Nanobody variants against an SRPBCC family protein

The surface this nanobody covered was mostly β-strand, with a few adjoining loop residues, on an SRPBCC family protein from Actinomycetes. All structures and binding effects described here were computed rather than measured.

Target sequence: MPEIARRRRTQPPPPHIVYQALIDPDRDPRRPWLILHEDEQRPEVAEMVEPALVVWTSIWPWRRDARIGFELSGSRRSSTTVCWILTVDDPVPDDETILRMRKRVNELINANLRSTFGQ

Starting nanobody: QWQLVESGGGLVQAGGSLRLSCTASGFTVSSYPMGWYRQTAGNEREWVAFIATFGITTYADSVKGRFTISRDNAKNTVYLQMNSLKPEDTAVYYCAAVVKGGLSYTIYWGQGTPVTVSS

Computed backbone of the complex, before any changes:
Amino acid sequence: MPEIARRRRTQPPPPHIVYQALIDPDRDPRRPWLILHEDEQRPEVAEMVEPALVVWTSIWPWRRDARIGFELSGSRRSSTTVCWILTVDDPVPDDETILRMRKRVNELINANLRSTFGQ
Amino acid sequence: QWQLVESGGGLVQAGGSLRLSCTASGFTVSSYPMGWYRQTAGNEREWVAFIATFGITTYADSVKGRFTISRDNAKNTVYLQMNSLKPEDTAVYYCAAVVKGGLSYTIYWGQGTPVTVSS
Repeated sequence: MPEIARRRRTQPPPPHIVYQALIDPDRDPRRPWLILHEDEQRPEVAEMVEPALVVWTSIWPWRRDARIGFELSGSRRSSTTVCWILTVDDPVPDDETILRMRKRVNELINANLRSTFGQ
Repeated sequence: QWQLVESGGGLVQAGGSLRLSCTASGFTVSSYPMGWYRQTAGNEREWVAFIATFGITTYADSVKGRFTISRDNAKNTVYLQMNSLKPEDTAVYYCAAVVKGGLSYTIYWGQGTPVTVSS
């Protein structure tokens, strides 16, 4: 499956905490972060390997083949480097669509999720 | 019946290389996350590398840049190429297949292949 975007950024808590948030986004209802637009759908966890890997199904009903993979690295006492990777089947979307998809994942993960950790 | 058989372990000098193989039977390696763990005496197994069904890979920090996981679907086999080996890489290496069940998972283990890295 072609990779169309990725981004690597640090999240404050250790990998097992980031992992738990990704596999169960609603586990703390006082701190919602997976805020989807009207034209989006809730992802399901397609693959999970604690604490290193989570793969989501697509948040886009119009591109259901998309997958969002999360590579989590760090030690139990450190922050987490999160590399999210967005893949699709052929045909690959045009550049404008890719930028919109990248922006949405960045907002959900690198802004919304991050803010739940006090950032 | 599901079976994972590791091979390729042995004795190697520091700075050397080994290639571990894990051949599966009873299931298709492309249908599940596949990976490698390692264990030293008196310690818990620690994850080393994983490959998702869509080809996304992740590595423990201690092996990143030195180890490469890959998959050959025609041979139903997963590989761990281990380069620039260090004495601290000495362990029993286990192949793993990860099967998701809800918000949890089960790991199916191989029997292990010992690796010794001498100085």

Numbering runs sequentially along each chain, without an antibody scheme. Each step made replacements in the parent, meaning the best design up to that point.

Step 1 was G102Y/Y105L in CDR3, for which we'd expect far weaker binding than the parent's. Binder Gly102 had only grazed target Met48, while Tyr105 lay against target Met48 and Glu50. The variant could not be placed reliably on the target, and neither replacement could be blamed individually.

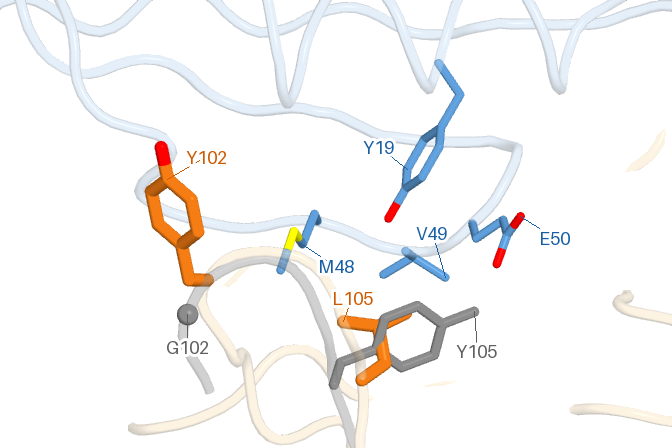
G102Y/Y105L, with old side chains in gray, new ones in orange, and target Tyr19, Met48, Val49 and Glu50 in blue. In every panel, a dashed line is a polar contact in that particular model; only those that persist from model to model count as bonds in the text.

Step 2, P33V in CDR1, far outperformed the parent in predicted binding and was carried forward. Proline had rested on target Glu47 and Val49; valine kept Glu47 and reached Leu53 instead of Val49. Binder Phe50 also gained target Ala52. A branched hydrophobic side chain plausibly fitted these strands better, though removing proline may also have relaxed the loop.

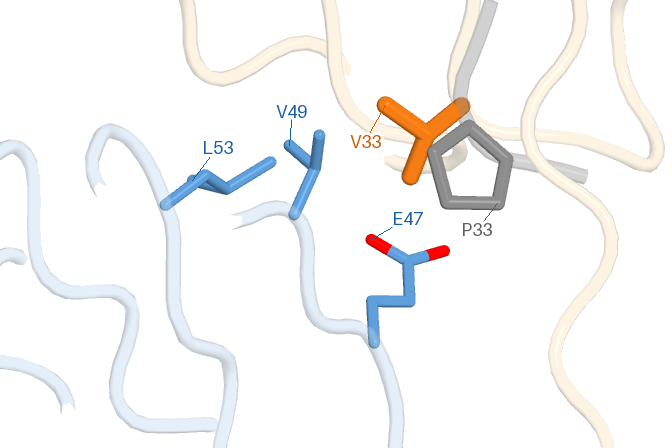
P33V beside target Glu47, Val49 and Leu53.

In step 3, the Y105H variant's modelled affinity was lower than the parent's. Like tyrosine, histidine touched target Met48 and Val49 and hydrogen-bonded to the Glu50 backbone. The cost may have arisen elsewhere, since binder Trp47, Thr58 and Asp61 lost their packing against target Pro51, Ala52 and Ser73, respectively.

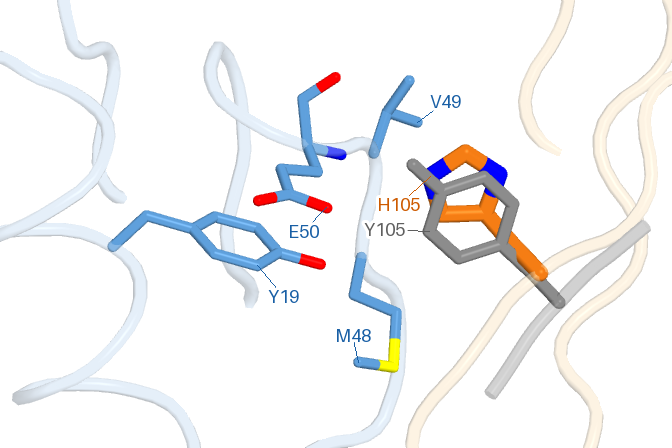
Y105H beside target Tyr19, Met48, Val49 and Glu50.

With V33K/F50L in step 4, computed binding came out far weaker than the parent's. Binder Val33 had met target Glu47 and Leu53, and Phe50 in CDR2 had covered target Val49 and Ala52. No dependable complex emerged. Adding a charge and removing a ring could each have disturbed this largely hydrophobic patch.

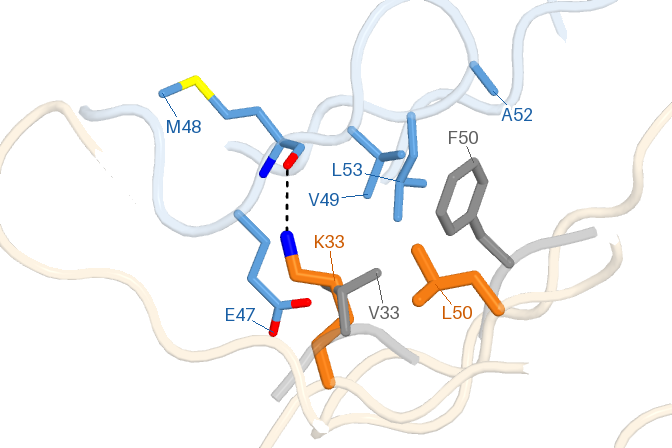
V33K/F50L with target Glu47, Val49, Ala52 and Leu53.

Step 5, the binder with Y105K, was a far weaker predicted hit than the parent. Its binding geometry was too uncertain to show new contacts. Flexible lysine was presumably a poor substitute for a ring that had both covered target Met48 and Val49 and bonded to the Glu50 backbone.

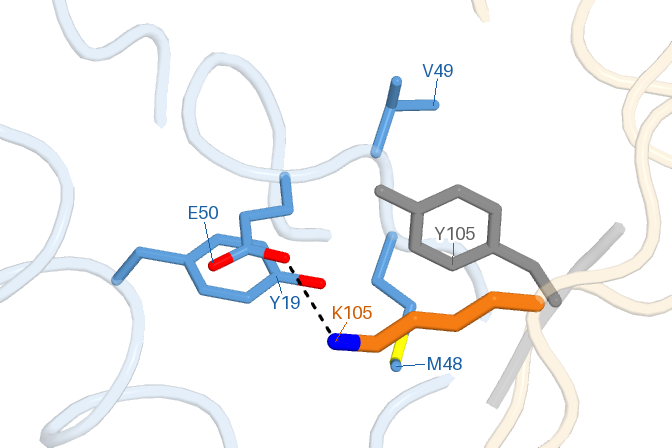
Y105K near target Tyr19, Met48, Val49 and Glu50.

Step 6 put F54S in CDR2, giving a binder predicted to be on par with the parent, which was retained. Phenylalanine had leaned on target Met1, Val55 and Thr87, whereas serine only brushed Met1 and Thr87. The ring seemed dispensable here, perhaps because binder Ile56 picked up contact with target Thr87.

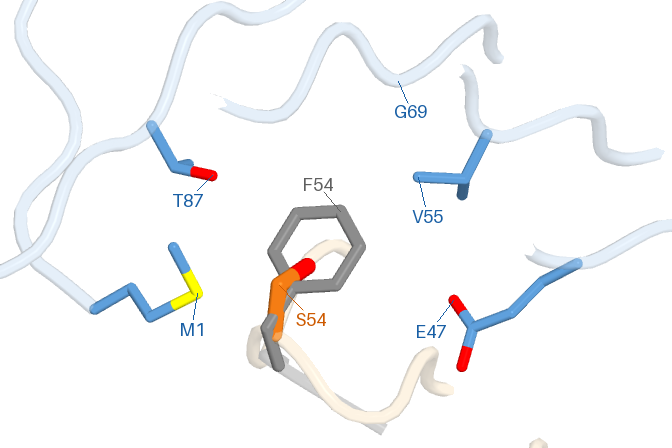
F54S with target Met1, Val55 and Thr87.

For F50W/F54I in step 7, we'd expect binding to be much weaker than the parent's. Tryptophan kept target Val49 but lost Ala52, as did binder Thr58. Isoleucine preserved the old contacts with target Met1, Val55 and Thr87 and added Arg67. The bulkier tryptophan may have shifted the interface, but it was never tested alone.

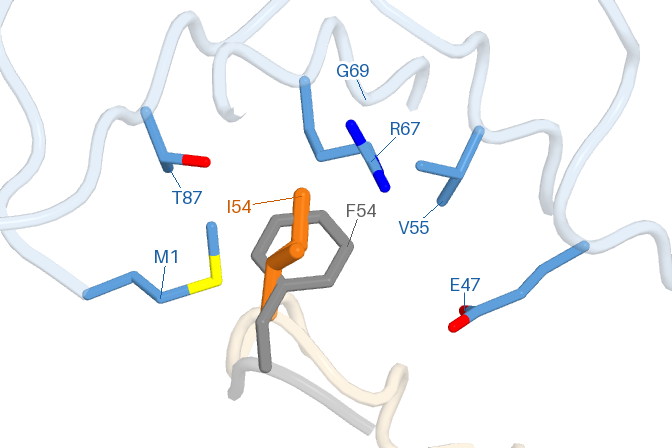
F54I with target Met1, Val55, Arg67 and Thr87.

Step 8, Y105M, underperformed the parent by a wide margin in the predictions. Methionine lay against target Val49 and Glu50 but gave up tyrosine's Met48 contact and its hydrogen bond to the Glu50 backbone. This suggested that hydrophobic contact alone was not enough here.

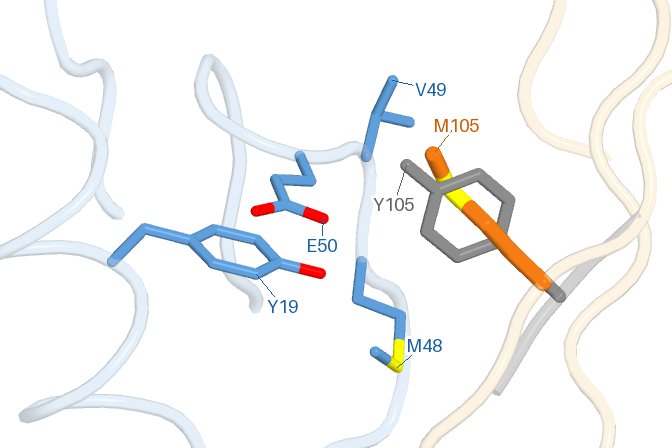
Y105M beside target Tyr19, Met48, Val49 and Glu50.

In step 9, the computed affinity of T58D/K100Y was far below the parent's. Binder Thr58 in CDR2 had touched target Ala52 and Glu71. Lys100 in CDR3 had run along target Val45, Ala46 and Met48, hydrogen-bonding to the Val45 backbone. With no trustworthy structure for the variant, repulsion between the new aspartate and Glu71 remained only one possible cause.

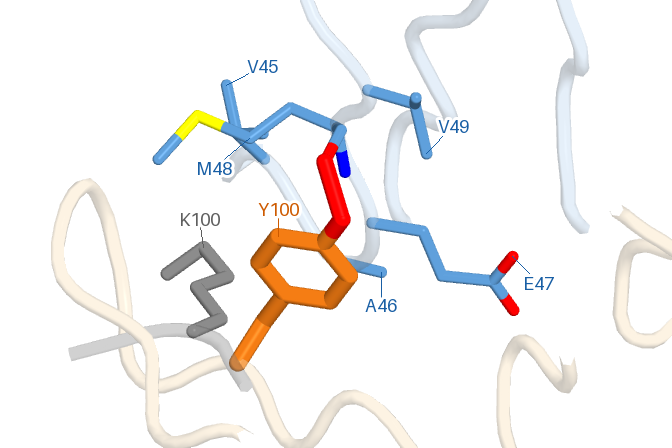
K100Y near target Val45, Ala46 and Met48.

With V98L in step 10, modelled binding came out much weaker than the parent's. Both side chains at this CDR3 position contacted target Val49, but binder framework residues Trp47 and Asp61 lost target Pro51 and Ser73, respectively. The longer leucine may have propped the two surfaces apart.

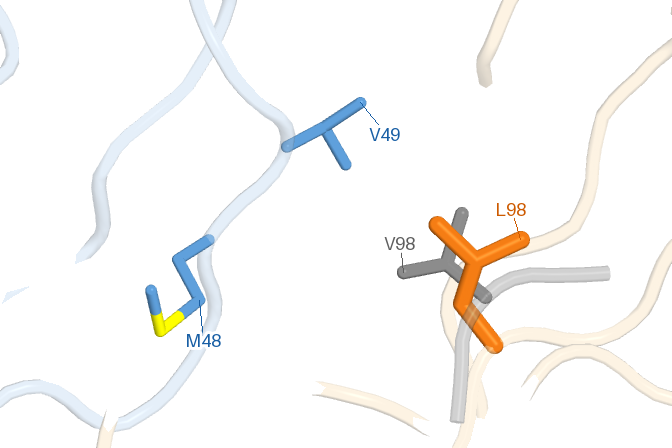
V98L beside target Met48 and Val49.

Step 11, the binder with Y105I, was predicted to be a far weaker hit than the parent. Isoleucine kept only target Met48, losing Val49 and the bond to the Glu50 backbone. As with methionine, the likely problem was a side chain lacking a suitable polar group.

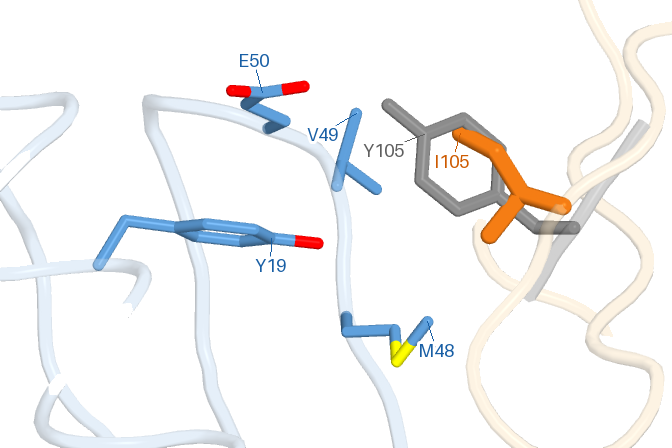
Y105I with target Tyr19, Met48, Val49 and Glu50.

Step 12 introduced T58I/Y105H, predicted to be a better binder than the parent, and both replacements were carried forward. Isoleucine kept threonine's contacts with target Ala52 and Glu71 and added Leu53, while binder Lys64 gained a salt bridge to Glu71. Histidine retained tyrosine's contacts. Because Y105H alone had set this same parent back, the credit went to T58I, probably through fuller hydrophobic packing.

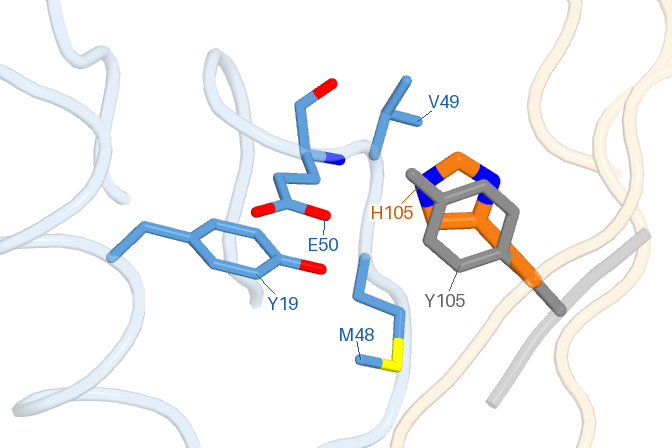
Y105H near target Tyr19, Met48, Val49 and Glu50.

For F54Y/K100Y in step 13, we'd expect weaker binding than the parent's. Binder Tyr54 touched target Met1, Glu47 and Arg67, just as phenylalanine did in this parent. Binder Tyr100 traded target Val45 for Glu47 and hydrogen-bonded to the Ala46 backbone. These contacts did not explain the decline.

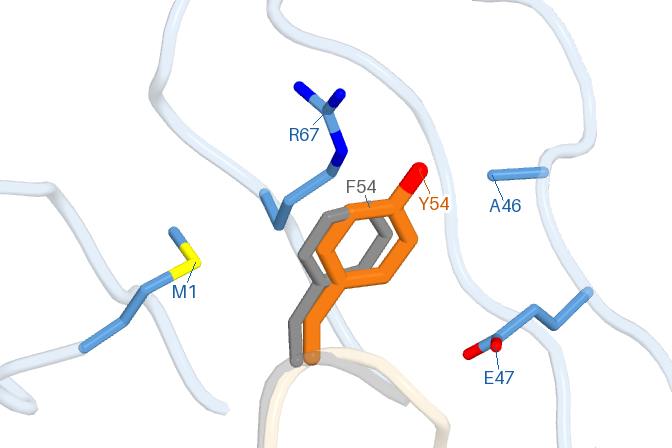
F54Y with target Met1, Ala46, Glu47 and Arg67.

Step 14, A52S/H105E, outperformed the parent in computed binding and took its place. In CDR2, binder Ser52 only skimmed target Glu47 and Val55, as alanine had. Binder Glu105 lost target Met48 but kept Val49 and the Glu50 backbone bond. Binder Phe54 and Ile56 gained target Ala46 and Val55, respectively, so CDR2 may have settled closer, though the two replacements' contributions could not be separated.

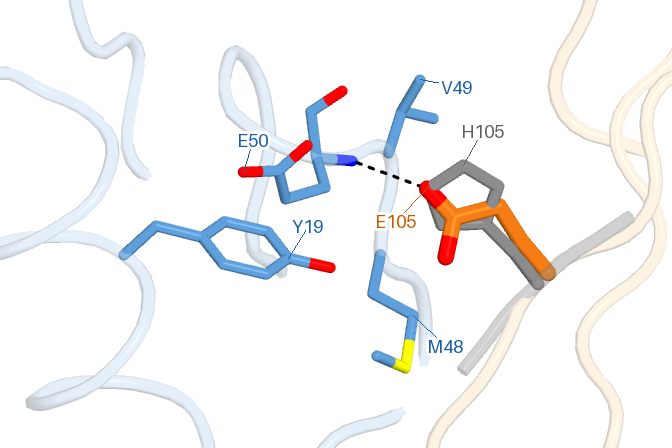
H105E beside target Tyr19, Met48, Val49 and Glu50.

In step 15, the F54R variant's predicted affinity was far lower than the parent's. Arginine formed a hydrogen bond to target Thr87 and a salt bridge to Asp89, but abandoned Ala46, Glu47 and Val55 and brought its charge close to target Arg67. Since serine had been tolerated earlier, repulsion or the cost of burying a charge seemed likelier causes than loss of the ring alone.

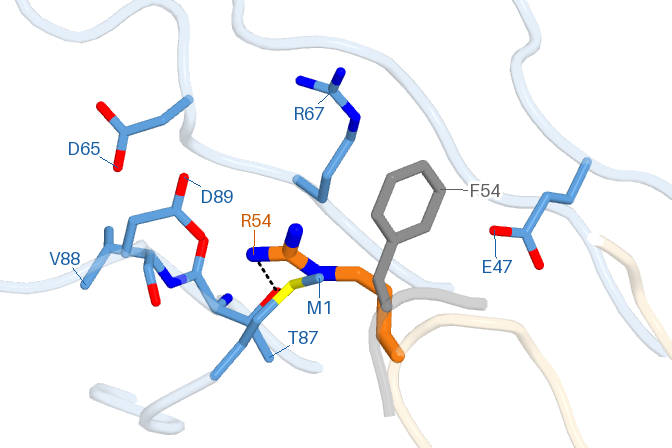
F54R with target Met1, Arg67, Thr87 and Asp89.

With S52D/F54W in step 16, computed binding came out weaker than the parent's. Aspartate pressed against the similarly charged target Glu47, which serine had hardly reached. Tryptophan kept target Met1 and Arg67 but lost Ala46, Glu47 and Val55. Either repulsion or poorer packing could have been responsible.

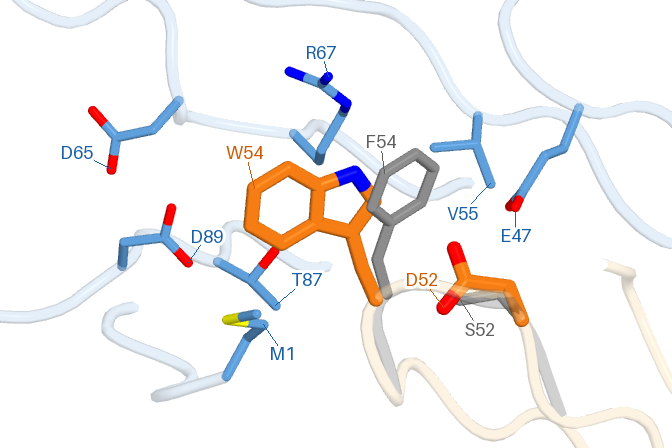
S52D/F54W near target Met1, Glu47, Val55 and Arg67.

The best design overall came from step 14. It carried P33V/A52S/T58I/Y105E relative to the start and was predicted to bind far better, with a confidently modelled interface.

Final nanobody: QWQLVESGGGLVQAGGSLRLSCTASGFTVSSYVMGWYRQTAGNEREWVAFISTFGITIYADSVKGRFTISRDNAKNTVYLQMNSLKPEDTAVYYCAAVVKGGLSETIYWGQGTPVTVSS

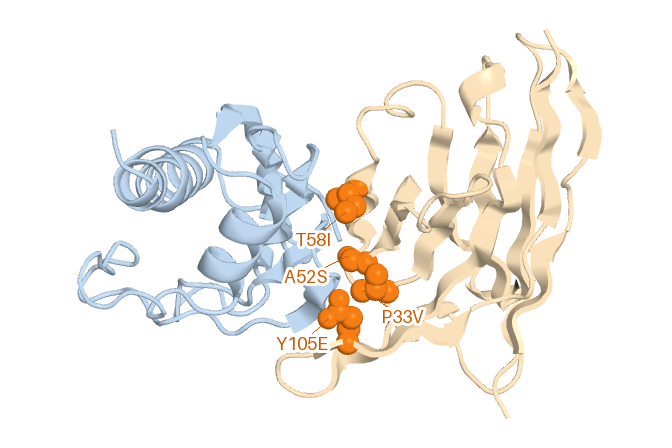
The final complex, with the target in pale blue, the binder in pale orange and the P33V/A52S/T58I/Y105E side chains as orange spheres.

Taken together, the predictions favored closely fitting hydrophobic side chains over target Val49, Ala52 and Leu53, supplied by binder Val33, Phe50, Ile58 and Val98. Polar contacts surrounded that patch: binder Thr53 with target Glu47, binder Tyr59 and Lys64 with target Glu71, and binder Asp61 with target Ser73. Binder position 105 did best with residues that kept the hydrogen bond to the target Glu50 backbone, namely tyrosine or, alongside other replacements, histidine or glutamate. Binder Lys100 lay along target Val45, Ala46 and Met48, while binder position 54 accepted phenylalanine or, in an earlier parent, serine.

On the binder, the predictions argued against leucine at 98, methionine, isoleucine or lysine at 105, and arginine at 54. Less certainly, because they were only tried in pairs, they also disfavored resizing Phe50, tyrosine at 100, lysine at 33, and aspartates facing target Glu47 or Glu71.